Researcher: This site on YkuD, a putative L,D-transpeptidase from Bacillota, mixes aromatic rings and prolines with charged side chains. How can a 68-residue minibinder cover the greasy parts while giving the polar groups partners?

The target sequence is: MRECCPDSDAGTKFKVVVHTRELRLDVFRDGKLYKSYPVAVGKPETPTPKGEFTIVNKDGTPGPRFGARWLGLSAPHIGIHGTNHPQSIGRAVSEGCVRLYNPDIEELYWMLPIGTPVTII

The starting binder is: QPPSYDMSKAEMRRFIETVIRYARNAGDEQGLDTARFMLRLFELYGTLNREEFEGALEIWEKYKPLNQ

Predicted complex (target, then binder):
């Protein structure tokens, strides 16, 4: 056993980076790029806020307007969620939230615990 | 009188609870999920943003005639 990590779980650590210019969300697992997803972000008039956030709440049934799942960020009213308008993915069209295809938000919802750091650039 | 985005916090909470009741009474499972989610956002942030309010209003408009 390696003593440099006495963490009782030796658990997997995730980090998310949202690239608002590239319309892409990257998931890092233990510091290595694990998977990338196409996203929609806020339109220029209501941009997705840039900065350092965390996932602070999760909702499994946000209703079809917000798609399959919701991951709330530490920025009020800003979340990473699904959509019932998949044609919006790959565009800067939301009121500030980060949208994913429903199968993609499903993966993130079960993968990412509350407290996961999210950097938006 | 129609609901307004500018209503007080107490009025907004009562509005969301009305929307929950309308969706539940109609058996609209997806609408009920949305309305309950709106209540959780309201409890977390003390308000709804415009997009959230408009989502709740759509449910209210859909079922208001059935609950008059």
């Amino acid at each position: 056993m390696r003593e440099c990590c006495p963490d009782s779980d030796a658990g997997t650590k995730f980090k998310v980076v949202v690239h608002t210019r590239e319309l892409r969300l990257d998931v890092f697992r233990d510091g290595k790029l694990y998977k990338s997803y196409p996203v929609a972000v806020g339109k220029p008039e209501t941009p997705t806020p840039k900065g350092e956030f965390t996932i602070v709440n999760k909702d499994g049934t946000p209703g079809p307007r917000f798609g399959a799942r919701w991951l709330g960020l530490s920025a009020p009213h800003i979340g990473i969620h699904g959509t019932n308008h998949p044609q919006s993915i790959g565009r800067a069209v939301s009121e500030g939230c980060v949208r994913l295809y429903n199968p993609d938000i499903e993966e993130l919802y079960w993968m990412l615990p509350i407290g996961t750091p999210v950097t938006i650039i | 009188q129609p609901p307004s985005y500018d209503m007080s916090k107490a009025e907004m909470r009562r509005f969301i609870e009305t929307v929950i009741r309308y969706a539940r009474n109609a058996g609209d499972e997806q609408g009920l999920d949305t309305a309950r989610f709106m209540l959780r956002l309201f409890e977390l942030y003390g308000t709804l943003n415009r997009e959230e309010f408009e989502g709740a209003l759509e449910i209210w408009e859909k079922y208001k005639p059935l609950n008059q």

Modeller: It approaches with helices 2 and 3 and the loop between them. All structures and interface outcomes here are computed, not measured.

Researcher: The first round changes the binder's aspartate 33 to glutamate, threonine 34 to phenylalanine, arginine 40 to lysine and glutamate 52 to phenylalanine. What happens?

Modeller: It is predicted to bind far worse than the start, with no reliable placement. Originally Arg40 forms a salt bridge with target Asp59, and Glu52 hydrogen-bonds to target His77. Disturbing either could matter, but the substitutions are confounded.

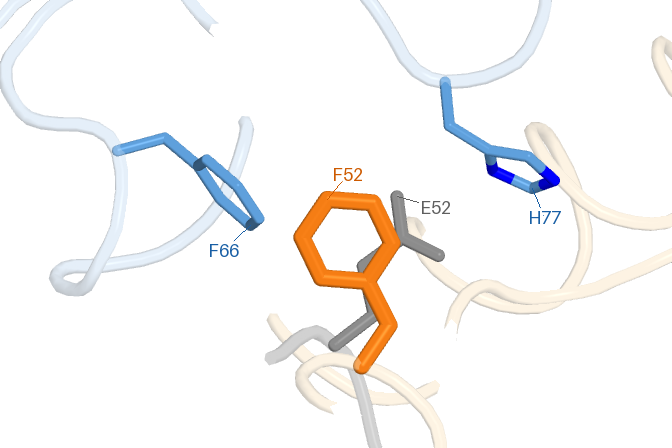
Glutamate 52 to phenylalanine near target Phe66 and His77, with the old side chain gray, the new orange and target residues blue. In every panel, a dashed line is a polar contact in that particular model; a bond that most other predictions lack is treated as absent in the text.

Researcher: What about aspartate 33 to glutamate, phenylalanine 37 to leucine, leucine 41 to alanine and leucine 44 to phenylalanine, all in helix 2?

Modeller: Predicted binding is much worse, and the pose uncertain. In the start, Phe37 lies against target Asp59, Pro62, Phe66 and Trp70, and Leu41 also meets that tryptophan. Shrinking both may leave this patch poorly covered.

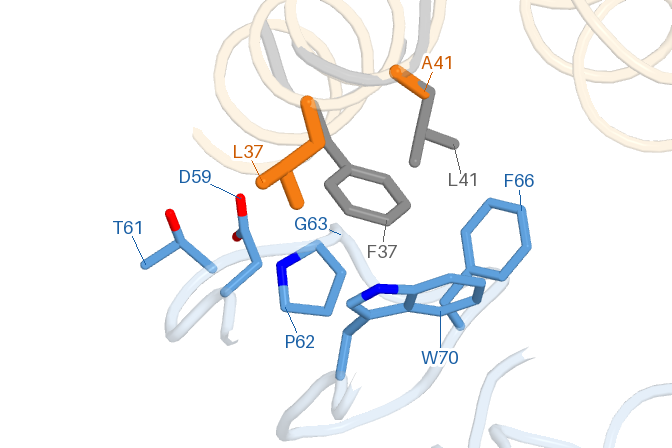
Phenylalanine 37 to leucine and leucine 41 to alanine, overlaid on the earlier pose near target Phe66 and Trp70.

Researcher: And tyrosine 45 to methionine, threonine 47 to serine, glutamate 54 to aspartate and glutamate 58 to glutamine?

Modeller: This variant is predicted to bind far worse and finds no dependable position. It gives up the Tyr45 ring against target Pro76 and His77, and the Glu58 charge paired with target Arg65. Either loss could contribute.

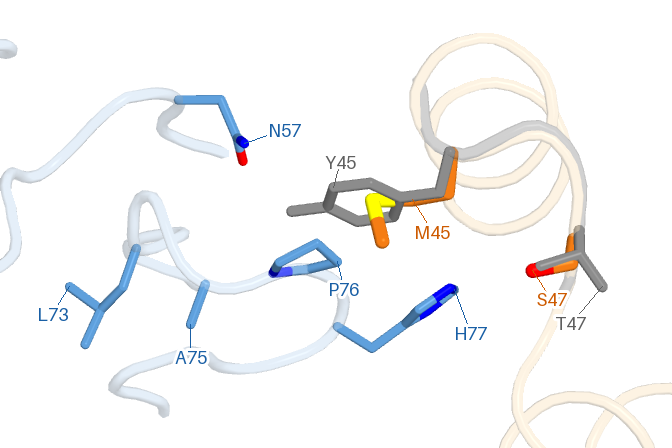
Tyrosine 45 to methionine and threonine 47 to serine, overlaid on the earlier pose near target Pro76 and His77.

Researcher: Take glutamate 52 to phenylalanine alone, in helix 3.

Modeller: That is predicted to bind worse, with doubtful docking. Phenylalanine cannot replace the glutamate's hydrogen bond to target His77, which suggests a polar partner suits this spot.

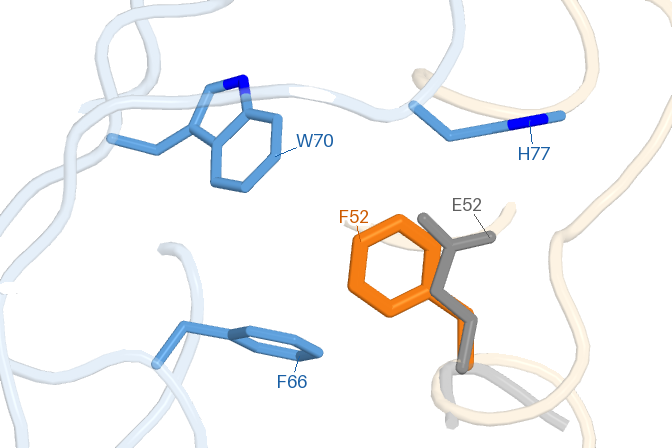
Glutamate 52 to phenylalanine beside target Phe66, Trp70 and His77.

Researcher: And phenylalanine 37 to leucine by itself?

Modeller: It is predicted to bind far worse, without a settled pose. Leucine is hydrophobic too, but probably lacks the broad, flat face needed between target Pro62, Phe66 and Trp70.

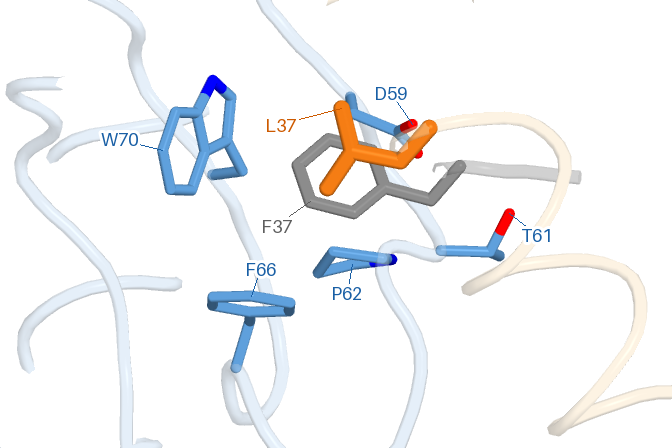
Phenylalanine 37 to leucine among target Pro62, Phe66 and Trp70.

Researcher: How does glutamate 54 to tryptophan fare?

Modeller: Predicted binding is about the same. Both side chains only graze target Arg65 from helix 3. Binder Thr47 gains a hydrogen bond to target His77, but the start remains the best design so far.

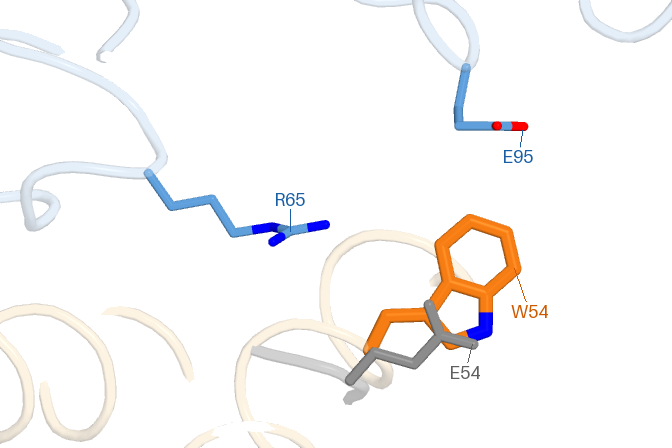
Glutamate 54 to tryptophan near target Arg65 and Glu95.

Researcher: What does methionine 38 to alanine do?

Modeller: It is predicted to bind better, and becomes the best design so far. The methionine in helix 2 rests on target Phe66, whereas alanine makes no lasting contact. Binder Glu51 now reaches that ring, so removing bulk may let helix 3 settle closer.

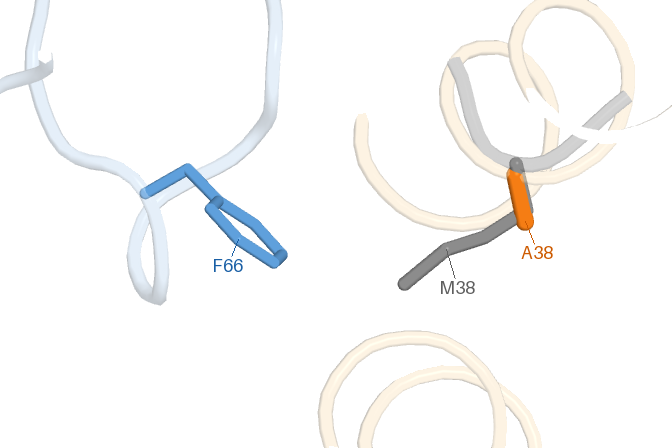
Methionine 38 to alanine beside target Phe66.

Researcher: Building on that, leucine 41 to methionine?

Modeller: Binding is predicted to be better again, so it is kept. Leucine by now only brushes target Trp70, while methionine brushes both that and target His77. Binder Glu51 gains packing against target Glu95 and a salt bridge with target Arg99. Perhaps the flexible, unbranched methionine allows a better overall seating.

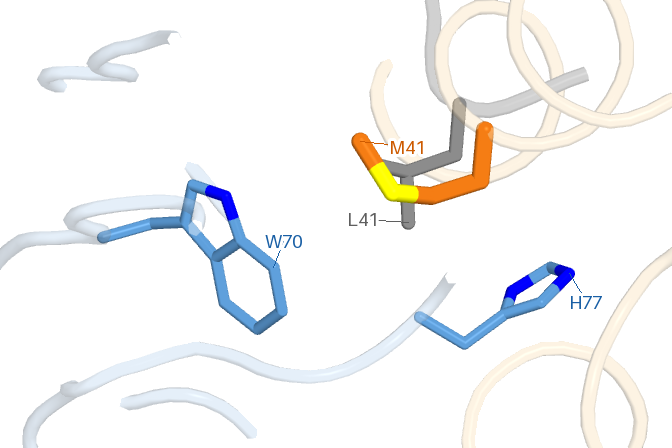
Leucine 41 to methionine near target Trp70 and His77.

Researcher: Next, glutamine 30 to aspartate, in helix 2?

Modeller: There is essentially no predicted change, and it is not kept. Either residue leans on target Pro64, a contact apparently indifferent to the added charge.

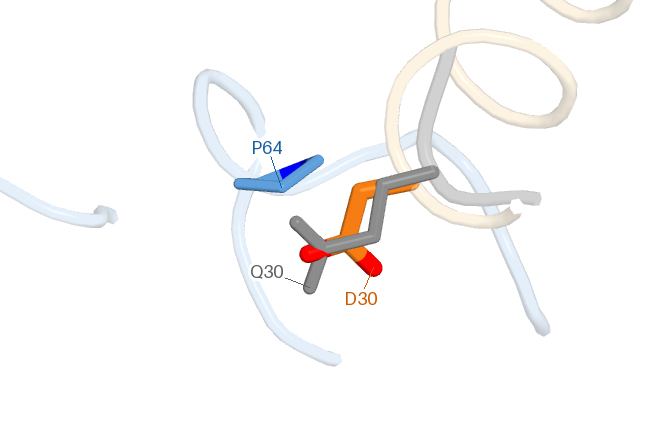
Glutamine 30 to aspartate beside target Pro64.

Researcher: Consider phenylalanine 37 to asparagine, methionine 41 to glutamate, threonine 47 to serine and asparagine 49 to aspartate.

Modeller: The combination is predicted to bind far worse, with no trustworthy arrangement. Polar groups replace the hydrophobic ones facing target Phe66 and Trp70, and burying them would be costly. The loop substitutions near target His77 may also contribute.

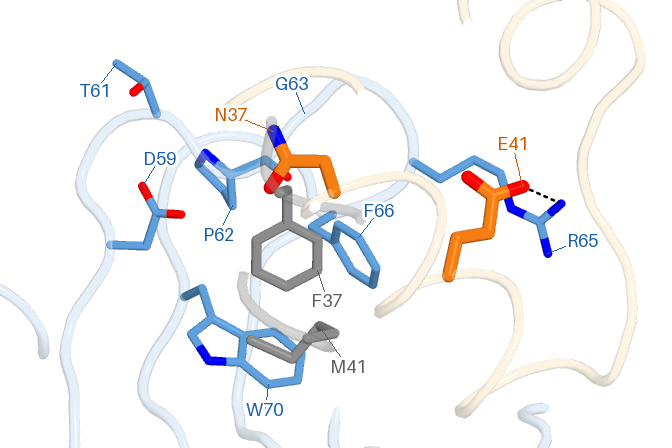
Phenylalanine 37 to asparagine and methionine 41 to glutamate near target Asp59, Phe66 and Trp70.

Researcher: What of tyrosine 5 to leucine, glutamine 30 to aspartate, arginine 36 to glutamate and asparagine 49 to serine?

Modeller: This set is predicted to bind better, and all four carry forward. Positions 5 and 36 have no stable target contact before or after, while Asp30 and Ser49 keep their predecessors' contacts with target Pro64 and His77. Binder Arg40 gains hydrogen bonds to target Thr61, including its backbone, as binder Asp33 leaves that residue, and Met41 rests more fully on target Trp70. The gain looks indirect, and no single substitution can be credited.

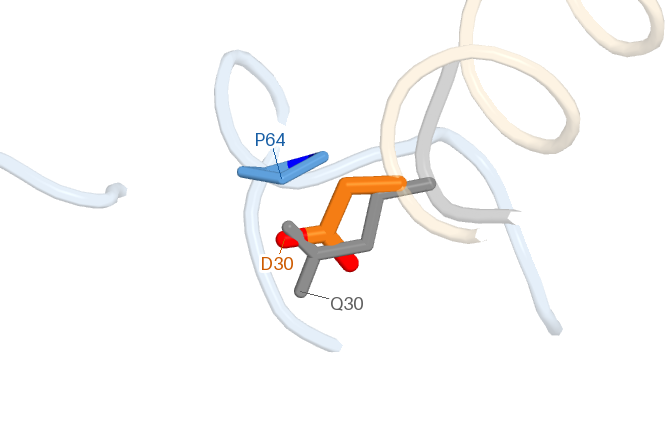
Glutamine 30 to aspartate next to target Pro64.

Researcher: Then serine 49 to leucine, in the loop?

Modeller: Much worse binding is predicted. Leucine still touches target His77, so the contacts do not explain it. Since asparagine and serine both fit, the loop may prefer something small and polar.

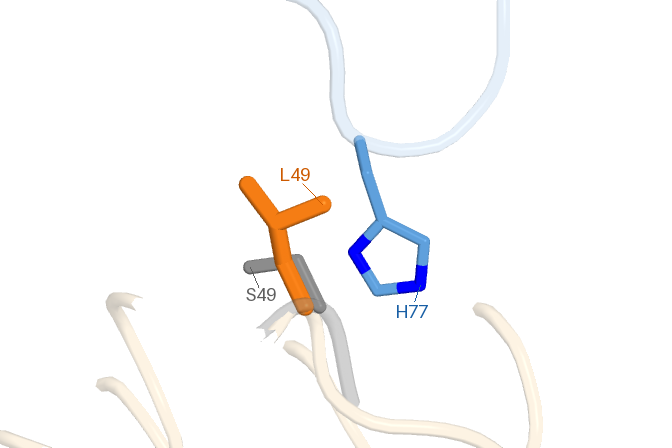
Serine 49 to leucine beside target His77.

Researcher: How about arginine 40 to glycine, tyrosine 45 to histidine, serine 49 to arginine and glutamate 52 to arginine?

Modeller: It is predicted to bind far worse, and its placement is unresolved. Glycine cannot supply Arg40's bonds to target Asp59 and Thr61. Tyr45, which now hydrogen-bonds to target Asn57, is also replaced, and the arginines could crowd target His77.

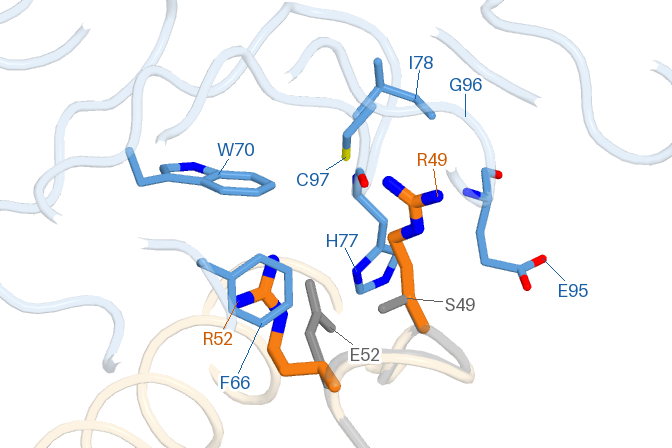
Glutamate 52 to arginine and serine 49 to arginine, overlaid on the earlier pose near target His77 and Glu95.

Researcher: What happens with phenylalanine 37 to isoleucine?

Modeller: The variant is predicted to bind far worse, with no clear pose. Like leucine, branched isoleucine presumably cannot reproduce the ring's fit against target Pro62, Phe66 and Trp70.

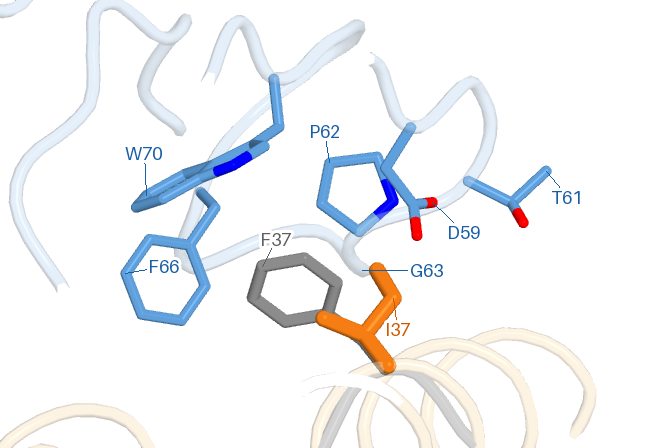
Phenylalanine 37 to isoleucine, overlaid on the earlier pose among target Pro62, Phe66 and Trp70.

Researcher: And phenylalanine 37 to tryptophan, leucine 44 to valine, tyrosine 45 to isoleucine and glutamate 51 to leucine?

Modeller: Predicted binding is far worse, and the docking unreliable. Tryptophan may be too large for Phe37's space, but the variant also removes Tyr45's ring and Glu51's pairing with target Arg99, so the cause stays open.

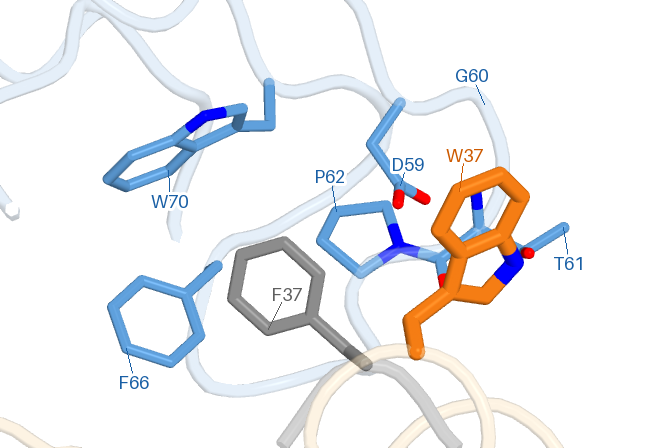
Phenylalanine 37 to tryptophan, overlaid on the earlier pose near target Asp59, Phe66 and Trp70.

Researcher: Suppose phenylalanine 37 to histidine, tyrosine 45 to phenylalanine, threonine 47 to serine and glutamate 58 to aspartate.

Modeller: That is predicted to bind worse. His37 keeps the ring's packing and adds a hydrogen bond to target Asp59, while Ser47 and Asp58 preserve bonds to target His77 and Arg65. But Phe45 lacks the hydroxyl for target Asn57, binder Arg40 lets go of target Thr61, and binder Glu51 loses target Arg99. Similar shapes seem to preserve the pose while the polar network frays.

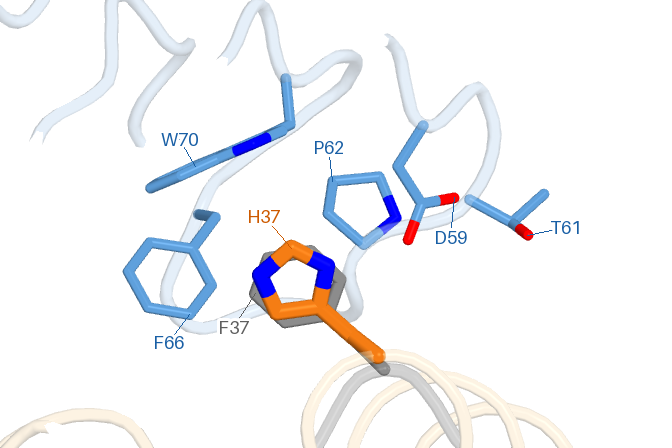
Phenylalanine 37 to histidine among target Asp59, Pro62, Phe66 and Trp70.

Researcher: What about glutamate 51 to aspartate?

Modeller: It is predicted to bind about equally well, and is not kept. The shorter acid still touches target Phe66 and Glu95, but swaps target Arg99 for a salt bridge and backbone hydrogen bond with target Arg65, apparently an even trade.

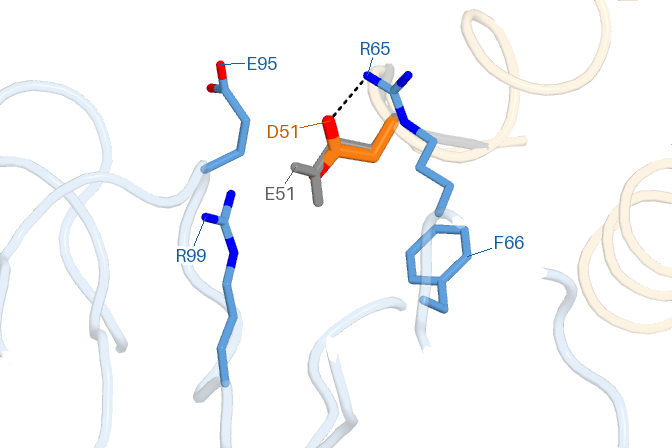
Glutamate 51 to aspartate near target Arg65, Phe66, Glu95 and Arg99.

Researcher: Which design comes out best overall?

Modeller: The one from round 11, with Leu5, Asp30, Glu36, Ala38, Met41 and Ser49. It is predicted to bind far better than the start, with a confidently modelled interface.

Its sequence is: QPPSLDMSKAEMRRFIETVIRYARNAGDEDGLDTAEFALRMFELYGTLSREEFEGALEIWEKYKPLNQ

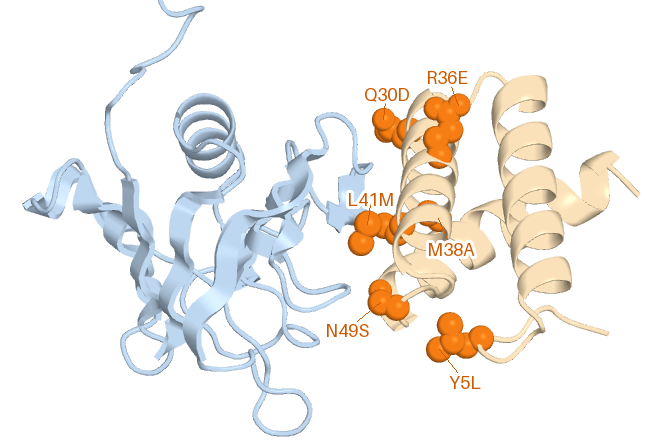
The final complex, with the target pale blue, the binder pale orange and side chains that differ from the start as orange spheres.

Researcher: So what does this target want from a binder?

Modeller: The predictions favor phenylalanine at binder position 37 against target Pro62, Phe66 and Trp70, with a small residue at 38 and methionine at 41. Around target His77, they favor Glu52 as a hydrogen-bond partner and a small polar residue at 49. The best design also pairs Arg40 with target Asp59 and Thr61, and Tyr45 with target Asn57, Pro76 and His77, though neither is tested alone. Acids at binder positions 51, 54 and 58 meet target Arg99 and Arg65, with some latitude at 51 and 54. The predictions argue against branched aliphatic residues at 37, and against bulky hydrophobic ones at 49 and 52.